# Side-chain changes in a nanobody directed at a SinR family protein

The target is a bacterial SinR family protein with the sequence: MLKSYMIGYDLNKSGKNYSGLTEKIKEISGTWWHHLDSTWIVKSEKSAVEIRDLLSPFIDADDELLVAGLSGDAAWKGFNSKGSEWIKKHL

The starting nanobody has the sequence: EVQLVESGGGLVQPGGSLTLSCAASGFSISTAVLAWYRQAPGKKRELVAGITSSGLPHYMDSVKGRFTISRDNAKNSVYLQMNSLRAEDTAVYYCAASVYTYRGTYYYWGQGTLVTVSS

Structure prediction before any mutation:
């Protein structure tokens, strides 16, 4: 069953390339939304724990990561049409 | 006292195989995320393979199909089977654990084991 998650992070290493993290988020997601700097919305059959575990090797010990299940109730402001249409379709 | 102790590194010819072992003491790996990293001379440390607490492995593209990560919770150990070794696999290999607890996350590293792939 495909579930909706918010993935948020705070990456504390100035200048570090976190492309491995962002590529992994895309890889584990059936579809994804990334229209905020450090926040993704994804669809996945994996549990929140399993998502956290898959992302863990791509962040450092002083970085922060949250994976939270979403109920689907959402409101937003300021996204372009692509970002807005994704939320309407998938949440 | 918490320790991760790697073993199994050494000199091997291209195309050869090695098995790296990492034995954990002082904590249970059963709820840990385990990973192998490597650092070649003059390069930054890079992820090689990881395995989730539930046992789901994943691999970087450079090693897919050649390396296999596994965990044995009963022996409190994680392994890296390396096949079809190439010169570019030469590096110090590090075992790492992330242990998620209600009191926080604890990160542990081994001291590293050298793998040299040379004819």
């Amino acid at each position: 069953m495909l579930k909706s998650y918010m993935i948020g992070y705070d990456l504390n290493k100035s200048g570090k390339n976190y492309s491995g993290l962002t590529e992994k988020i895309k890889e584990i997601s059936g579809t994804w939304w990334h229209h905020l700097d450090s926040t993704w919305i994804v669809k996945s059959e994996k549990s929140a724990v399993e998502i956290r575990d898959l992302l863990s090797p791509f962040i450092d010990a002083d970085d922060e990561l949250l994976v939270a299940g979403l109920s689907g109730d959402a409101a937003w402001k300021g996204f372009n049409s692509k970002g807005s249409e994704w939320i309407k379709k998938h949440l | 006292e918490v320790q991760l102790v790697e073993s199994g590194g050494g000199l091997v010819q291209p195309g050869g195989s090695l098995t790296l072992s990492c034995a954990a003491s002082g904590f249970s790996i059963s709820t840990a995320v385990l990973a192998w990293y490597r650092q070649a001379p003059g390069k930054k440390r890079e992820l090689v393979a990881g395995i989730t607490s539930s046992g789901l492995p994943h691999y970087m593209d450079s090693v897919k199909g050649r390396f296999t990560i596994s965990r044995d919770n009963a022996k409190n150990s994680v392994y890296l089977q390396m096949n079809s070794l190439r010169a570019e696999d030469t590096a110090v290999y590090y075992c790492a654990a992330s242990v998620y607890t209600y009191r926080g996350t604890y990160y542990y590293w081994g001291q590293g084991t050298l793998v040299t792939v040379s004819s």

The site centres on a helical stretch of the target from Glu50 to Phe58 and the following loop, Ile59 to Ala61, with target Lys24 and Glu27 alongside. Numbering runs sequentially along each chain rather than by an antibody scheme, and residues belong to the nanobody unless assigned to the target.

All structures and outcomes described here are computational predictions, not measurements. Each variant is built on and compared with the baseline, the best design up to that point.

## 1. Positions 56 and 107

Serine in place of Leu56, with methionine in place of Tyr107, is predicted to reduce binding greatly. In the baseline, Leu56 in CDR2 rests against target Glu50 and Leu54, and Tyr107 in CDR3 against target Ala61. The variant cannot be placed reliably on the target, so its contacts are unknown.

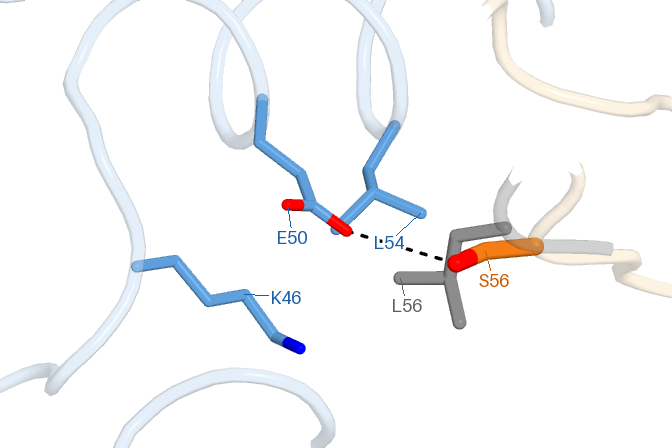
Serine (new, orange) in place of Leu56 (old, gray), near target Glu50 and Leu54 (blue). Dashes in these pictures mark polar contacts in a single prediction; the text counts only contacts that most of the models share.

## 2. Position 58

Isoleucine in place of His58 is expected to strengthen binding greatly, and this variant becomes the baseline. The CDR2 histidine touches target Lys24 and Leu54; isoleucine keeps both and adds target Pro57 and Phe58. A branched hydrocarbon probably suits this largely nonpolar patch better than a polar ring. The gain comes despite losing the Ser53 backbone hydrogen bond to target Asp53 and the Lys64 salt bridge to target Glu27.

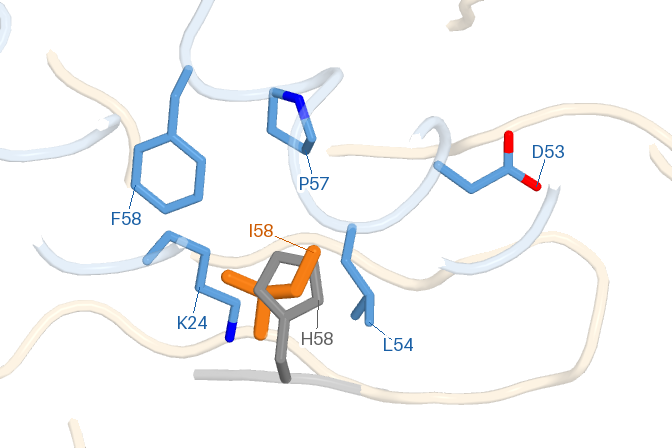
Isoleucine in place of His58, with target Lys24, Leu54, Pro57 and Phe58.

## 3. Positions 98 and 107

With glycine in place of Ser98 and valine in place of Tyr107, the modelled nanobody binds far less readily. Position 98 in CDR3 gives up its glancing contact with target Ser56, which Val33 also ceases to touch, while Val107 still reaches target Ala61. A more flexible loop or the missing aromatic ring could be responsible.

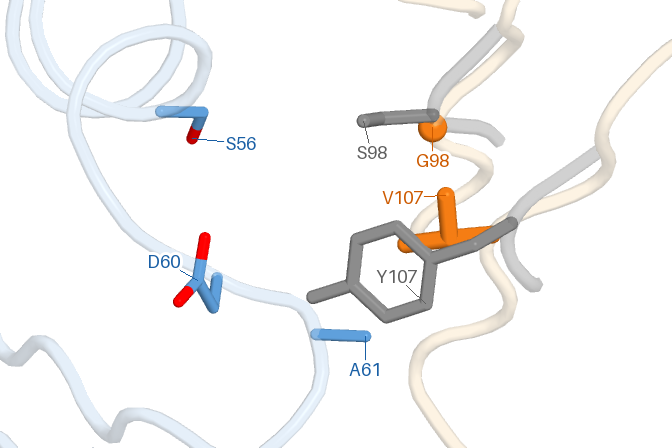
Glycine in place of Ser98 and valine in place of Tyr107, with target Ser56, Asp60 and Ala61.

## 4. Positions 56 and 107

With tyrosine in place of Leu56 and isoleucine in place of Tyr107, interaction is predicted to be disfavoured. Both retain their predecessors' partners, target Leu54 and Ala61 respectively, so the contacts do not explain the decline.

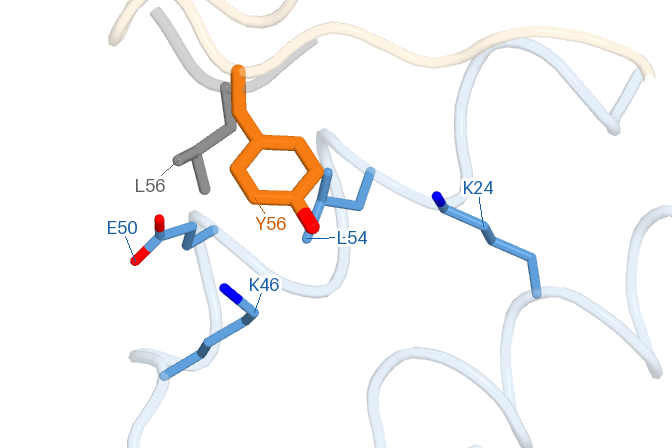
Tyrosine in place of Leu56, with target Glu50 and Leu54.

## 5. Positions 58 and 100

The computed effect of aspartate in place of Ile58 and arginine in place of Tyr100 is a large reduction in binding. Tyr100 in CDR3 lies against target Arg52 and hydrogen-bonds to target Ser56, but the variant has no dependable bound arrangement. One change may bring charge to a nonpolar patch, and the other may set two arginines against each other.

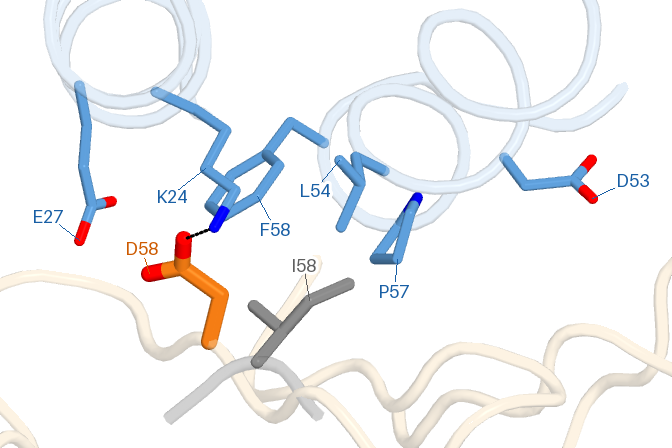
Aspartate in place of Ile58, with target Lys24, Glu27, Leu54 and Phe58.

## 6. Position 58

Methionine in place of Ile58 is expected to weaken binding. It preserves the contacts with target Lys24, Leu54 and Pro57 but misses target Phe58. Nonpolar character alone seems insufficient: the compact, branched isoleucine probably fits better than a flexible, linear chain.

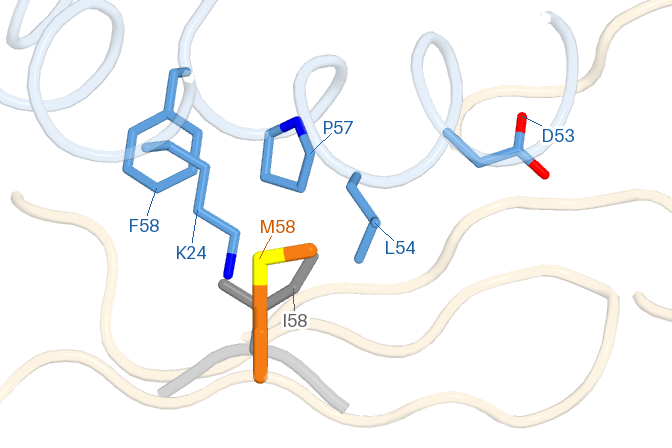
Methionine in place of Ile58, with target Lys24, Leu54, Pro57 and Phe58.

## 7. Positions 52 and 100

Carrying arginine in place of Thr52 and asparagine in place of Tyr100, the nanobody is predicted to bind far less readily. Thr52 in CDR2 sits against target Asp53 and Leu54. Arginine may be too bulky there, and asparagine too small to cover target Arg52, but no trustworthy complex emerges to test either idea.

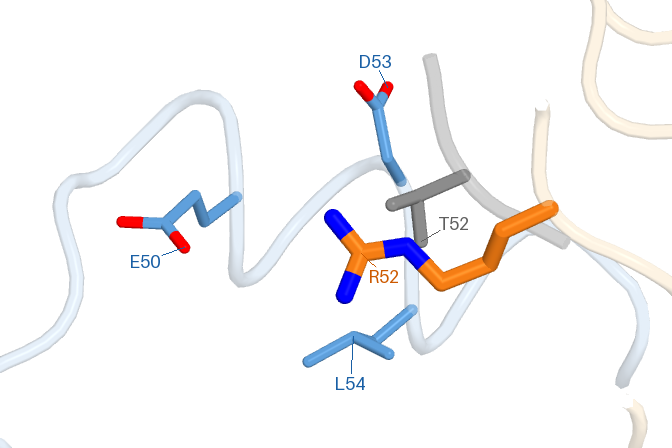
Arginine in place of Thr52, with target Glu50, Asp53 and Leu54.

## 8. Positions 58 and 100

With asparagine in place of Ile58 and phenylalanine in place of Tyr100, the modelled interaction is strongly disfavoured. Asn58 touches only target Lys24, while Phe100 stays on target Arg52 without the hydrogen bond to target Ser56. Met60 also leaves target Phe58, and Val33 leaves target Ser56. Uncovering the nonpolar patch is a plausible cause, although neither change is isolated.

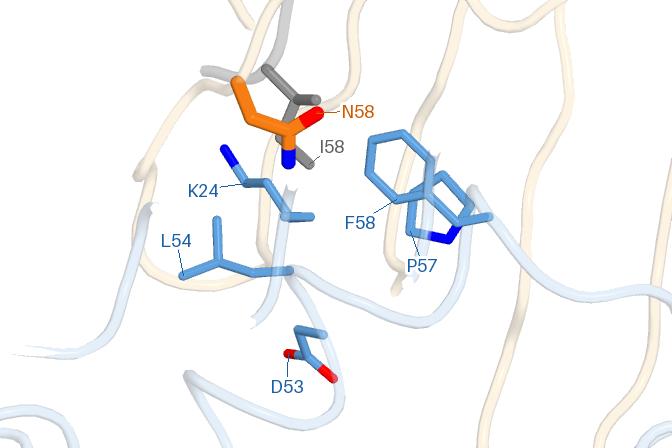
Asparagine in place of Ile58, with target Lys24, Leu54, Pro57 and Phe58.

## 9. Positions 98 and 100

Isoleucine in place of Ser98, with phenylalanine in place of Tyr100, is predicted to improve binding, and both changes join the baseline. Where serine only grazes target Ser56, isoleucine presses against it and target Pro57. Phe100 remains on target Arg52, though target Ser56 loses both the tyrosine's hydrogen bond and its contact with Val33.

Tyr107 meanwhile gains hydrogen bonds to the backbone of target Ser56 and Ile59, and a contact with target Asp60. CDR3 appears to settle more closely against the end of the helix, an effect attributable only to the pair.

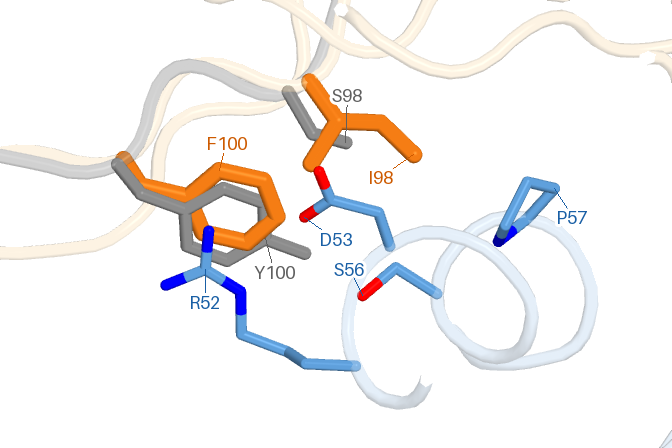
Isoleucine in place of Ser98 and phenylalanine in place of Tyr100, with target Arg52, Ser56 and Pro57.

## 10. Positions 33 and 107

Tyrosine in place of Val33, with serine in place of Tyr107, is expected to weaken binding greatly. Val33 in CDR1 meets target Asp53 and Pro57, where a large ring may not fit, and serine is probably too short to reproduce the hydrogen bonds of Tyr107. The variant's placement is too uncertain to confirm this.

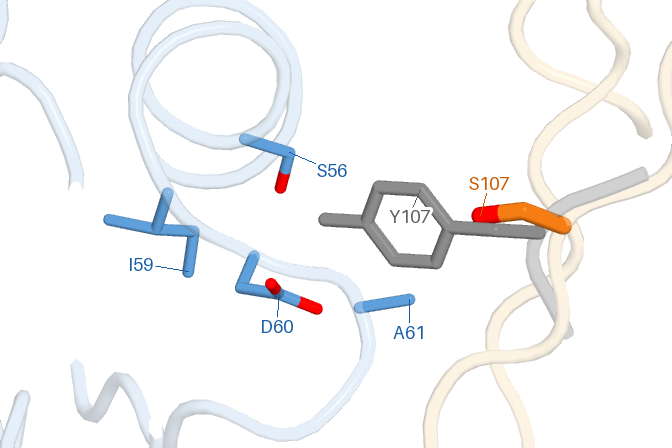
Serine in place of Tyr107, with target Ser56, Ile59, Asp60 and Ala61.

## 11. Positions 33 and 58

Given threonine in place of Val33 and asparagine in place of Ile58, the modelled nanobody binds much less readily. Thr33 keeps target Pro57 but loses target Asp53, which Phe100 now touches. Asn58 hydrogen-bonds to target Lys24 yet loses target Leu54, Pro57 and Phe58. The new bond apparently cannot repay the lost packing.

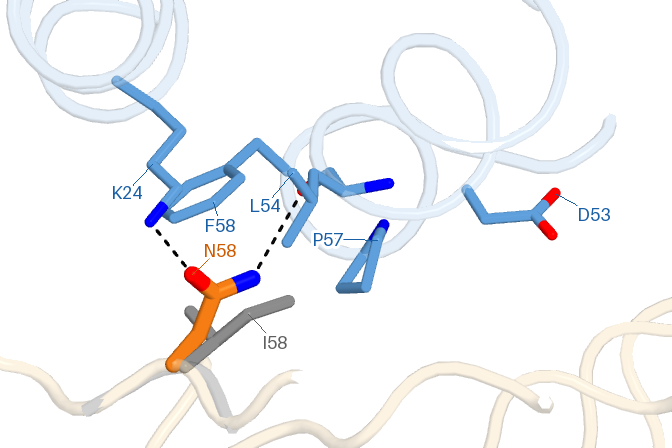
Asparagine in place of Ile58, near target Lys24, Leu54, Pro57 and Phe58.

## 12. Position 33

With alanine in place of Val33, interaction is predicted to be disfavoured. Alanine still touches target Asp53, but neither it nor Ile58 reaches target Pro57. Ala35 picks up that proline, Leu56 meets target Lys46, and the Ser53 backbone bonds to target Asp53. These gains fall short, suggesting that valine's extra bulk helps seat the proline.

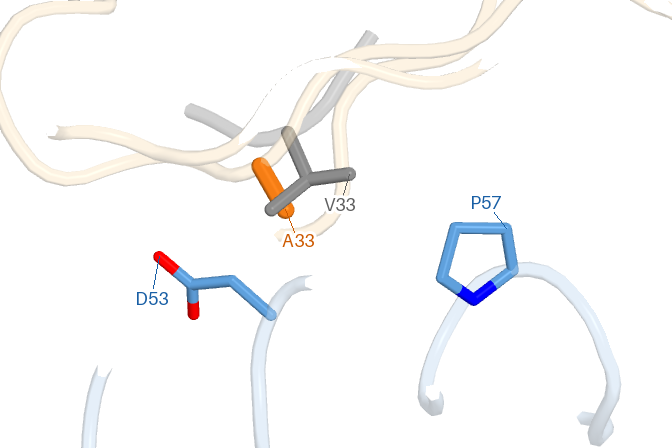
Alanine in place of Val33, with target Asp53 and Pro57.

## 13. Positions 58 and 100

The computed effect of aspartate in place of Ile58 and leucine in place of Phe100 is a steep fall in binding. Asp58 forms a salt bridge with target Lys24 but lies near the like-charged target Glu27 and loses target Pro57 and Phe58. Met60 also loses target Phe58, while Leu100 stays on target Arg52. Repulsion and poorer packing probably outweigh the salt bridge.

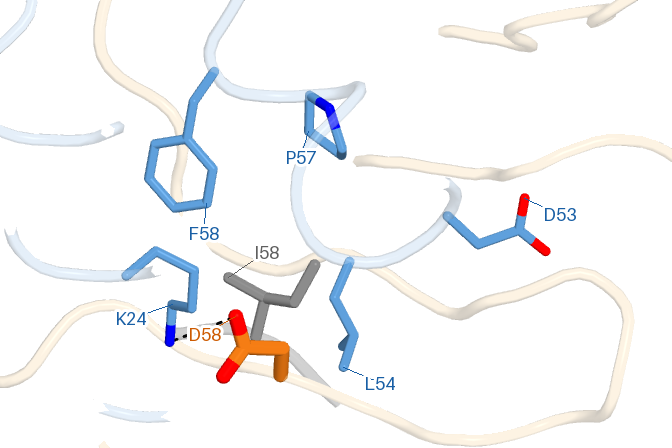
Aspartate in place of Ile58, with target Lys24, Leu54, Pro57 and Phe58.

## 14. Position 100

Leucine in place of Phe100 is expected to weaken binding. Both residues contact target Arg52, so no lost partner accounts for the result. A flat aromatic ring may simply lie better against arginine, perhaps through a cation–π interaction.

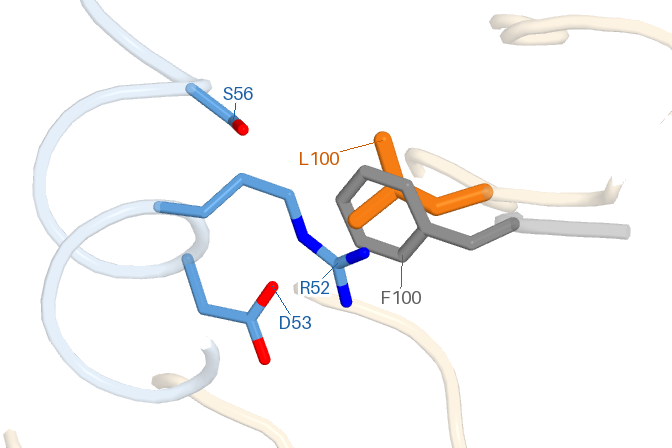
Leucine in place of Phe100, with target Arg52, Asp53 and Ser56.

## 15. Position 58

With lysine in place of Ile58, the nanobody is predicted to bind far less readily. No convincing bound structure results. Lysine would put a charge on the patch that isoleucine covers, beside the positive target Lys24, which plausibly explains the loss.

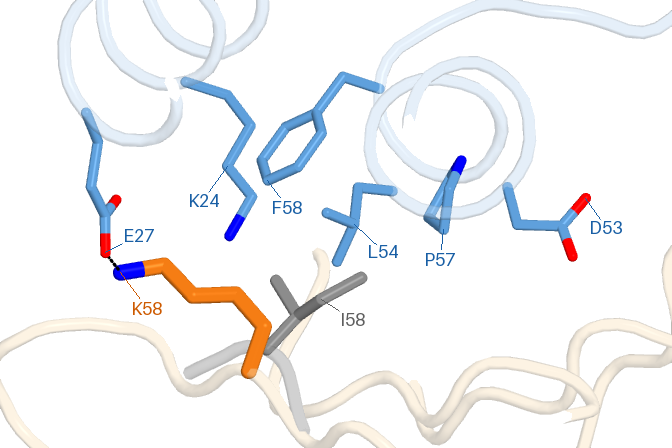
Lysine in place of Ile58, with target Lys24, Glu27, Leu54 and Phe58.

## 16. Positions 54 and 100

With threonine in place of Ser54 and leucine in place of Phe100, the modelled interaction is disfavoured. Position 54 in CDR2 only brushes target Glu50 either way, and Leu100 keeps target Arg52. Leucine alone gives a comparable decline, so threonine shows no clear effect.

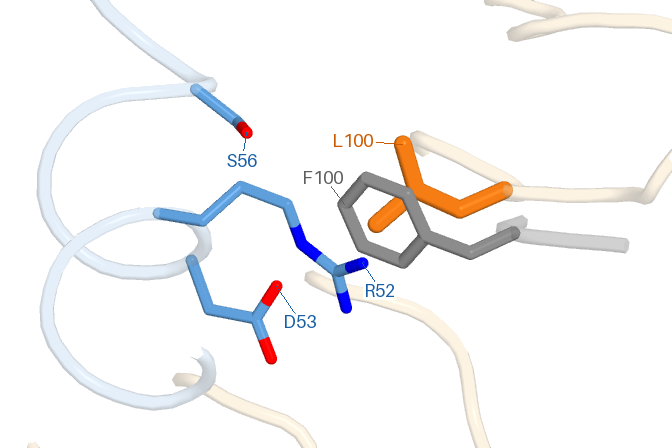
Leucine in place of Phe100, near target Arg52, Asp53 and Ser56.

## 17. Positions 56 and 100

Alanine in place of Leu56, with aspartate in place of Phe100, is predicted to reduce binding sharply. Alanine scarcely reaches target Leu54, on which leucine rests. Asp100 adds a salt bridge to target Arg52 but approaches the negative target Asp53. Thinner packing and repulsion may both contribute.

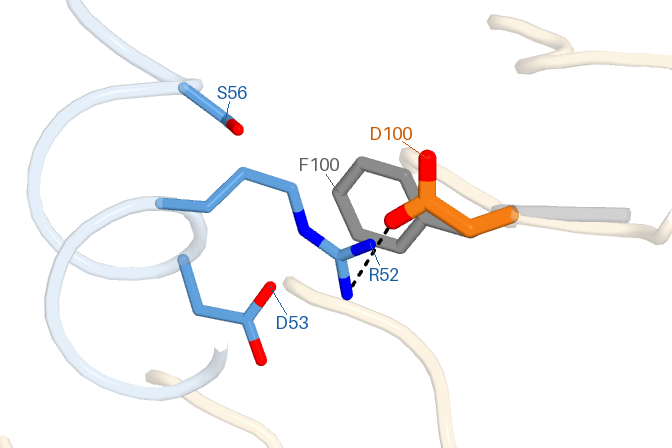
Aspartate in place of Phe100, with target Arg52, Asp53 and Ser56.

## 18. Positions 33 and 100

Isoleucine in place of both Val33 and Phe100 is expected to weaken binding. Ile33 still meets target Asp53 and Pro57, and Ile100 target Arg52. The contacts offer no explanation, although the result fits a preference for an aromatic ring at position 100.

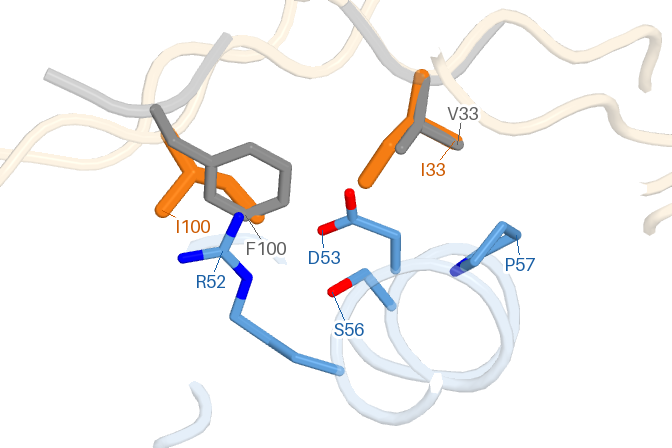
Isoleucine in place of Val33 and Phe100, with target Arg52, Asp53 and Pro57.

## The resulting design and the target's preferences

The best design is variant 9, which carries Ile58, Ile98 and Phe100. It is predicted to bind far better than the start, with moderate confidence in the modelled interface.

Its sequence is: EVQLVESGGGLVQPGGSLTLSCAASGFSISTAVLAWYRQAPGKKRELVAGITSSGLPIYMDSVKGRFTISRDNAKNSVYLQMNSLRAEDTAVYYCAAIVFTYRGTYYYWGQGTLVTVSS

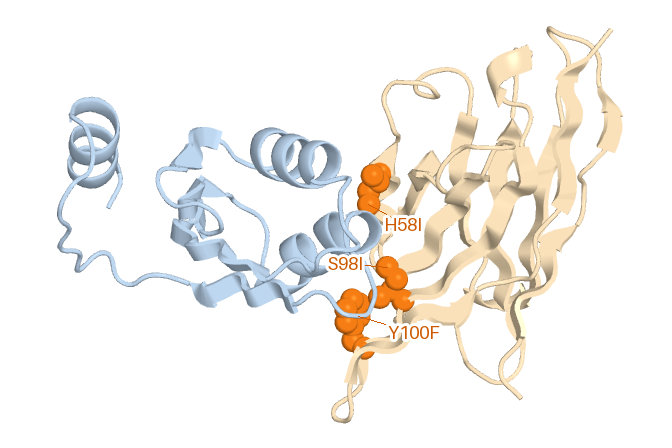
The whole complex, with the target pale blue, the nanobody pale orange and side chains that differ from the start as orange spheres.

The predictions favour close nonpolar cover of target Leu54, Pro57 and Phe58. Isoleucine at 58 is the clearest preference, supported by valine at 33, Thr52, Leu56 and the framework residues Leu47 and Met60, while Tyr37 hydrogen-bonds to the backbone of target Pro57. In CDR3, they favour isoleucine at 98 together with phenylalanine at 100, whose ring meets target Arg52. Tyrosine at 107 reaches the target backbone and seems worth keeping, though it is never changed alone.

The predictions argue against polar or charged residues at 58, a smaller side chain at 33 and loss of the ring at 100. Variants that gain a salt bridge to target Lys24 or Arg52 still fare poorly, perhaps because each of these residues has an acidic neighbour. At this site, well-fitted packing appears more valuable than added charge pairs.